# Fitting a minibinder to a bacterial acyltransferase

A surface that mixes greasy side chains with charges and exposed backbone poses a chemical problem: a binder must cover the nonpolar parts while compensating the polar groups it takes out of water. Here that surface belongs to a bacterial acyltransferase, and the binder has 80 residues. All structures and outcomes below are computed predictions, not measurements.

Target: MKYFWLIAYYGFAYHLPSTYSLSKLGLLSGRIRRFIFKRIAKKCGHHVNIERHAFFGKGFDIELGNYSDLGIDCHVPNDIKIGDYVMMGPKCYILPNDTHDISRLDIPMQQQGRITKPGRTIIGNDVWIGRQVLFTGGKKVGNHAVIAAGSVVCKDVEDYAIVGGNPIRVIRYRNK

Starting binder: MKEFTSAEELRAYRLEQLEKRARKFGLSPEEVEVLRERIEIQVEAFDRLLKALEPDGYIAILIVDDNGSLSPKIVRPKKS

Co-folded model of the target and the binder:
Amino acid sequence: MKYFWLIAYYGFAYHLPSTYSLSKLGLLSGRIRRFIFKRIAKKCGHHVNIERHAFFGKGFDIELGNYSDLGIDCHVPNDIKIGDYVMMGPKCYILPNDTHDISRLDIPMQQQGRITKPGRTIIGNDVWIGRQVLFTGGKKVGNHAVIAAGSVVCKDVEDYAIVGGNPIRVIRYRNK
Amino acid sequence: MKEFTSAEELRAYRLEQLEKRARKFGLSPEEVEVLRERIEIQVEAFDRLLKALEPDGYIAILIVDDNGSLSPKIVRPKKS
């Protein structure tokens, strides 16, 4: 039952040491989090790394590819799709694809409710995400991209792009 | 938090830390090799980033956090 695995994850495995400690306990911790995460996620590849304090809500719709990470202290939506060979730095925050309705000007935005848009965040293959990157909801990151530390990804990222800043700008394409 | 601007300096630092930890915790040769492979992947990724940015004069800095995780930081071009 997936709820049993959520309790085991958030009550126990979530708190175990980071694999970056390079100790036997750190390595064991990574195997424990991976074992439990495989029983929660919709799809989970081989050799994934779920780091200490990775938060994904229920996560029943997450797809995580081979050799990919959920970084230390990350916060990702419960339906994120991540391809293969994705490196994720610590403290990345990926917003769900919803927002407050702001269309009315005659009442406070707090009172207008939320709009949930279709579309999940999708990150391709061979992506390097630096620390403390913020994603607004529903963004698509192409294959072979690099997102510099501290970037705000408020628009889609093309294949091979090296981006950085707030808002992100393309600094260079790796393939040009 | 440590910062590196050279892939070779990063490799030397990471391999030294791995060697110290392997002795301290009695890691098996298989455990060490897995960790070494991870280090080489990260170093290669950083080296490729440096090379990709070199034509425009951008500097990539690799940040090694206190918890050991790695993040790229890209800095404005140097003045000539």

## Helix 2 and the neighboring loops and strands

The first design, L27N/L62V, changes a loop and strand 2 of the starting binder, which has no reliable pose from which to read contacts. Against the target, the pair makes for a better predicted binder and becomes the current lead. N27 grazes target L22, while V62 rests on target W128. Valine suits both a strand and an aromatic neighbor, though either mutation could be responsible.

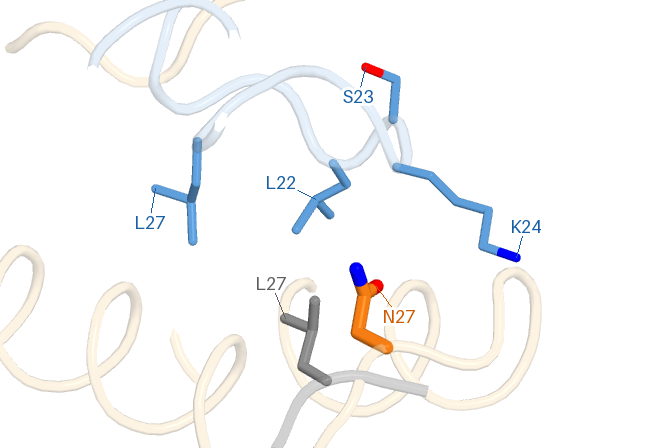
L27N beside target L22, S23, K24 and L27, with the old side chain gray, the new one orange and target residues blue. Only one of the repeated predictions is pictured each time, with dashes for its possible hydrogen bonds; the description keeps to bonds found in a majority of the models.

R38F replaces a helix 2 arginine that lies against target Y20. The effect on predicted binding is detrimental. The complex loses its well-defined pose, perhaps because phenylalanine lacks arginine's flexible reach and its charged attraction to an aromatic ring.

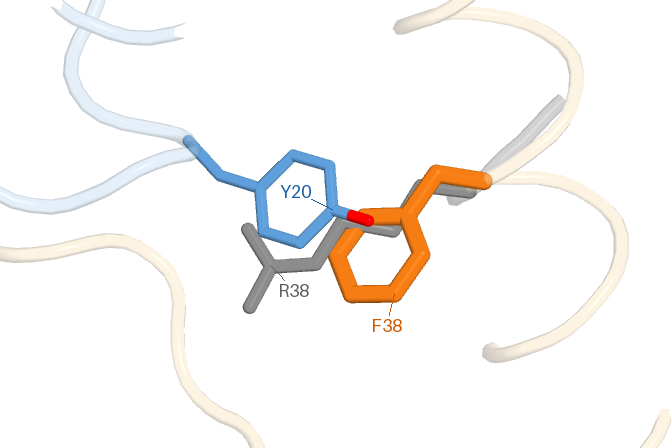
R38F with target Y20.

A45S/P72D alters two neighbors of target W128. A45 sits in helix 2, while P72, in strand 3, also touches target G130 and V146 and forms a backbone hydrogen bond with target A149. In the modelled complex, this variant binds far less favorably than the current lead. No dependable pose remains. Both mutations bring polar groups to a nonpolar patch, where shedding water is probably costly.

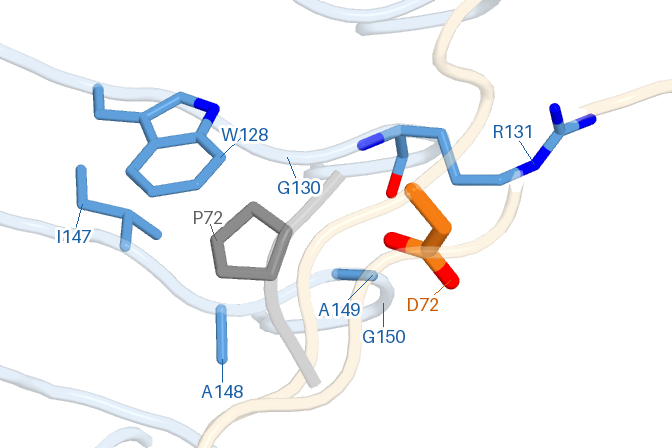
P72D laid onto the earlier design's pose, near target W128, G130 and A149.

N27L/V34I restores the loop leucine, replacing an asparagine that grazes target L22, and enlarges a helix 2 valine touching target L27. The result is a worse predicted binder. Binder L27 meets target S23 and K24, but I34 finds no lasting contact. Binder E31 gains a salt bridge with target K24, while L35 leaves target Y20 and D65 leaves target P90, suggesting an unhelpful shift in docking.

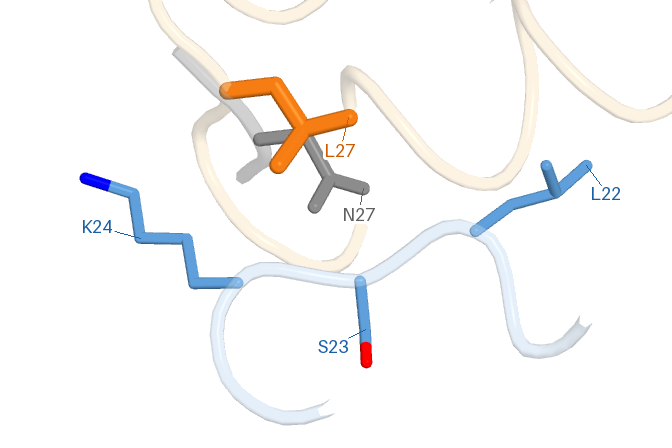
N27L with target L22, S23 and K24.

Y58R/I74F changes a loop tyrosine and a strand 3 isoleucine, both resting on target I171. The computed effect is unfavorable, and the pose becomes uncertain. Added charge or a bulkier ring could each spoil this nonpolar contact.

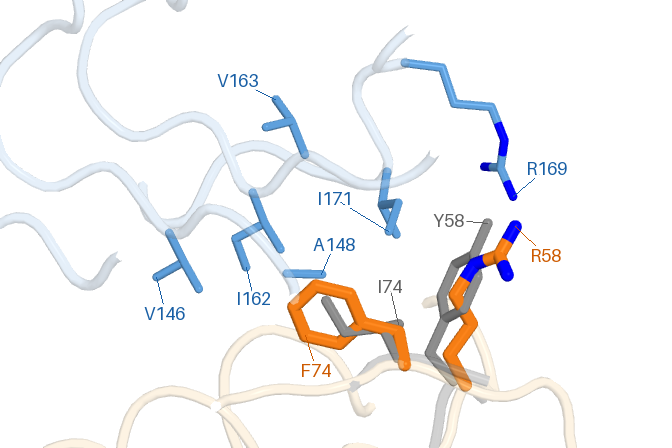
Y58R and I74F near target V146, I162, R169 and I171.

I41R replaces a helix 2 residue with no persistent target contact. This variant is predicted to bind more favorably and becomes the current lead. R41 also stays clear of the target, but binder I74 now reaches target I162. Any benefit is presumably indirect, perhaps through how the helix sits.

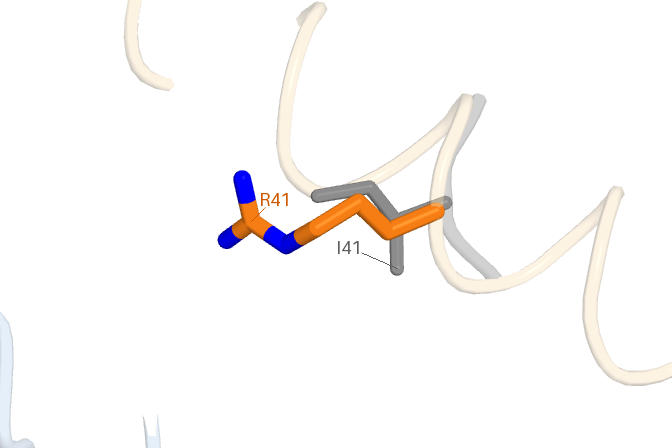
I41R, with no target residue close enough to be drawn.

## Strand 3 and the interface edges

P72V replaces the proline that touches target W128 and V146 and pairs with the backbone of target A149. It makes for a much worse predicted binder. Valine keeps the hydrogen bond and the W128 contact but loses V146. Binder L70 also loses its packing and backbone hydrogen bond with target W128, and D65 leaves target P90. Proline's ring may hold this strand in a shape that valine cannot.

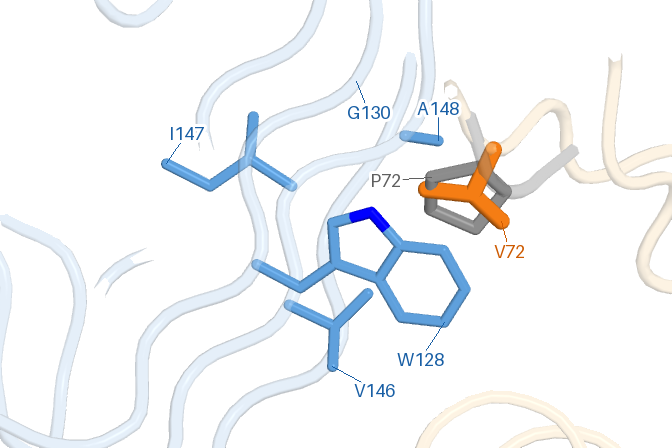
P72V among target W128, G130, V146, I147 and A148.

F25W enlarges a helix 1 ring that lies on target L22. Its effect on modelled binding is detrimental. Tryptophan touches target S23 instead. Despite some new contacts elsewhere, binder L35 and R38 leave target Y20 and L70 stops packing against target W128, so the larger ring may displace the binder.

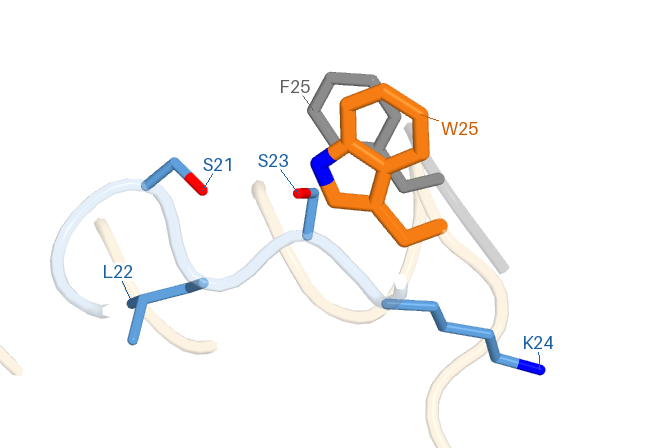
F25W beside target S21, L22, S23 and K24.

M1R/R76H changes the N-terminal methionine, which touches target R131, and a loop arginine with no lasting target contact. In the computed complex, this variant binds more favorably and becomes the current lead. R1 stays against target R131 despite their like charges, H76 makes no regular contact, and binder I74 loses target I162. These contacts do not explain the gain.

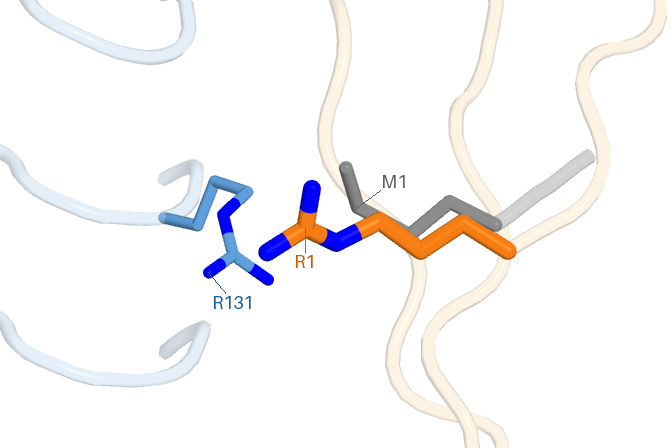
M1R with target R131.

P72V returns in this new background, where proline still contacts target W128, V146 and A149. Again it gives a far worse predicted binder. Valine misses V146 as before, and binder L70's hydrogen bond to target W128 and D65's contact with target P90 disappear again. The repetition supports a structural role for proline.

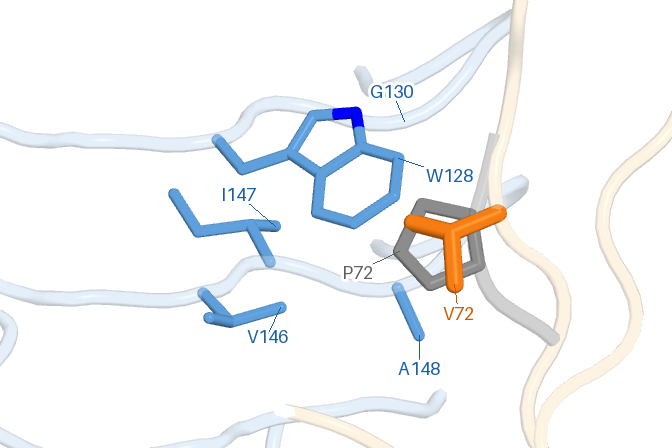
P72V with target W128, G130, V146, I147 and A148.

S69Q lengthens a strand 3 serine that sits against target P90. The predicted effect is strongly detrimental. Glutamine reaches target I72 as well as P90, but neighboring binder L70 no longer packs against target W128. The longer side chain may push the strand out of place.

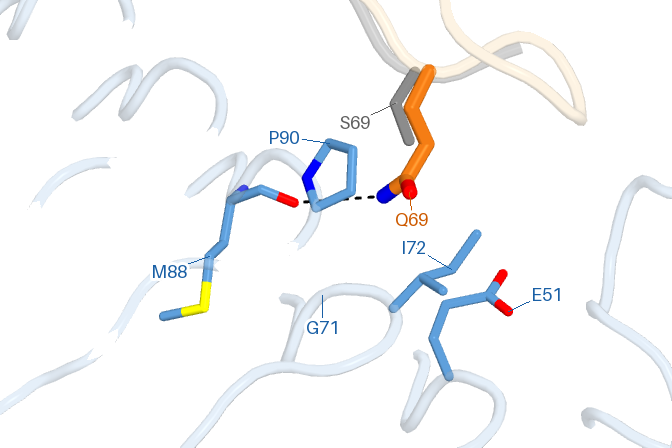
S69Q near target E51, I72, M88 and P90.

N27F/P72F puts aromatic rings in place of the asparagine skimming target L22 and K24 and the proline on target W128 and V146. The variant is expected to bind far less favorably than the current lead. F27 spreads over target L22, S23 and K24, and F72 adds target G130, I147 and A148, but the backbone hydrogen bond to target A149 is gone. Extra contact apparently cannot replace strand geometry, although F27 may share the cost.

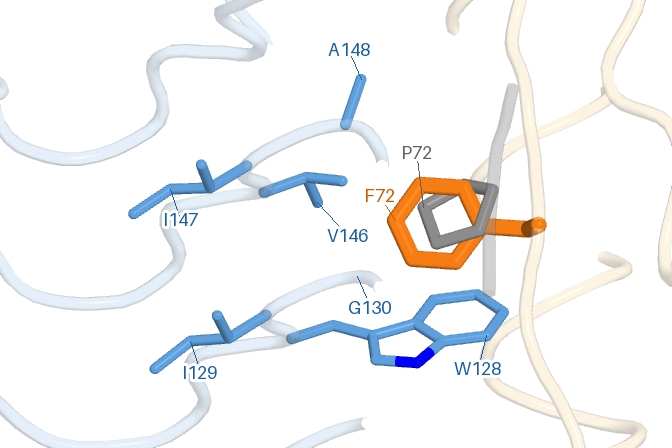
P72F among target W128, G130, V146, I147 and A148.

## Acidic positions and the face of helix 2

E31L/D65S removes two acids. E31, in helix 2, touches target L27, while D65, in strand 2, lies against target P90 and forms a salt bridge with target R131. The pair makes for a much worse predicted binder, with no reliable pose. Losing the salt bridge is a plausible cause, but neither mutation is tested alone.

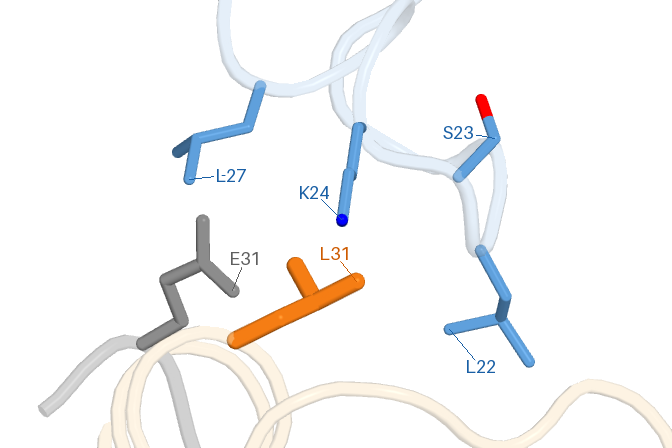
E31L near target L22, S23, K24 and L27.

N67D adds a charge to a loop residue touching target I72. The effect on computed binding is favorable, and this design becomes the current lead. Aspartate, nearly identical in shape, keeps that contact but lies near the like charge of target E51, while binder S69 leaves target P90. The contacts offer no clear reason for the improvement.

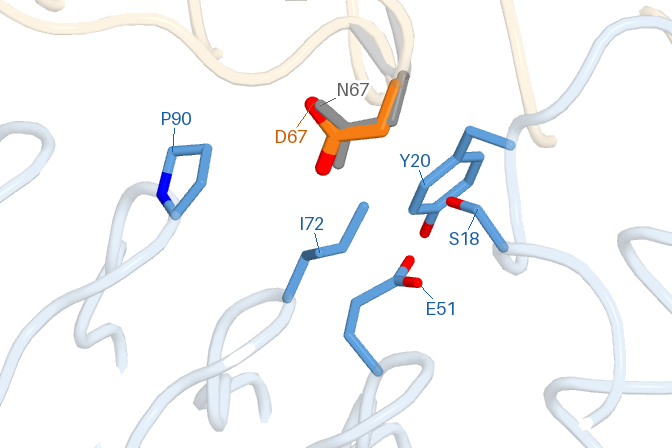
N67D with target S18, Y20, E51, I72 and P90.

E30D/A45L shortens a helix 2 acid with no stable target contact and enlarges the alanine on target W128. In the modelled complex, the variant binds less favorably than the current lead. D30 remains uninvolved, and L45 reaches target M87 as well as W128, but binder R21 loses its hydrogen bond to target S21 and F25 leaves target S23. Leucine may nudge the binder aside, or aspartate may weaken the helix.

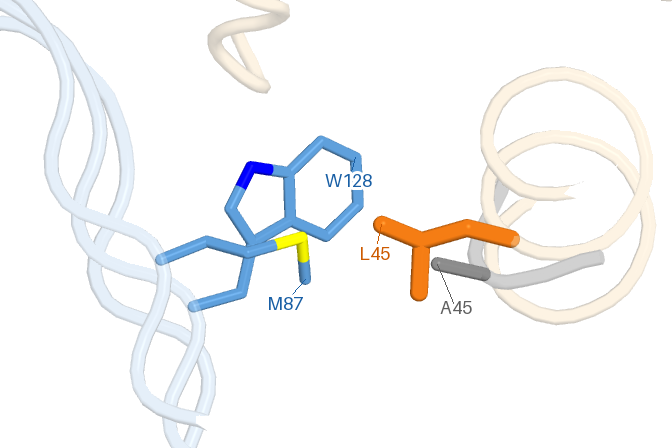
A45L with target M87 and W128.

L53V shortens a helix 2 leucine resting on target I162. It makes for a far worse predicted binder. Valine still touches I162, but binder R21 loses its hydrogen bond to the backbone of target S21. Valine's shorter reach and poorer fit to a helix may both contribute.

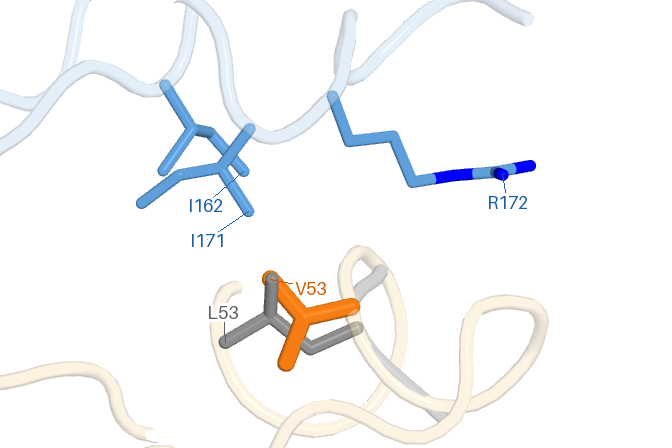
L53V near target I162, I171 and R172.

## The interface as a whole

The best design carries M1R/L27N/I41R/L62V/N67D/R76H. It has a confident modelled interface and is predicted to bind far better than the start.

Final binder: RKEFTSAEELRAYRLEQLEKRARKFGNSPEEVEVLRERIERQVEAFDRLLKALEPDGYIAIVIVDDDGSLSPKIVHPKKS

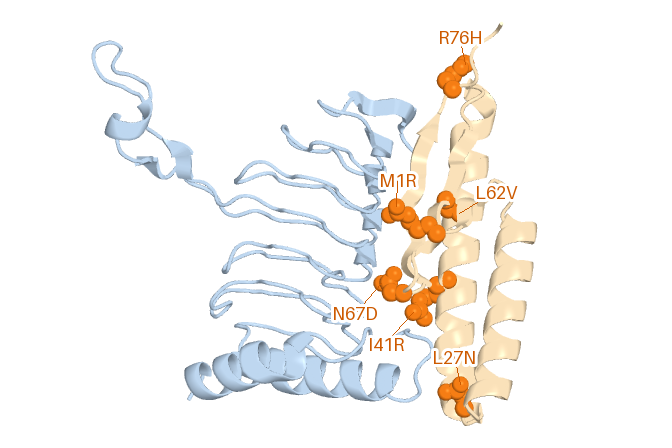
The final complex, with the target pale blue, the binder pale orange and side chains that differ from the start as orange spheres.

The predictions favor closely fitted nonpolar side chains at the center. Binder A45, L49, V62, L70 and P72 surround target W128, L49 and L53 cover target I162, and Y58 and I74 cover target I171. Strand 3 adds backbone hydrogen bonds from L70 to target W128 and from P72 to target A149. Proline is preferred at position 72, small serine at 69 and leucine over valine at 53.

Around this center, the modelled interface pairs binder acids D65 and D56 with target R131 and R172, although neither salt bridge is tested alone. The predictions also favor binder R38 against target Y20, F25 against target L22, D67 beside target I72 and arginine at position 41, away from the target.

They argue against replacing P72, enlarging positions 25 or 69, and probably against bringing polar groups onto the nonpolar center. Several bulkier variants touch more of the target yet score worse, so a new contact is best judged by what it displaces.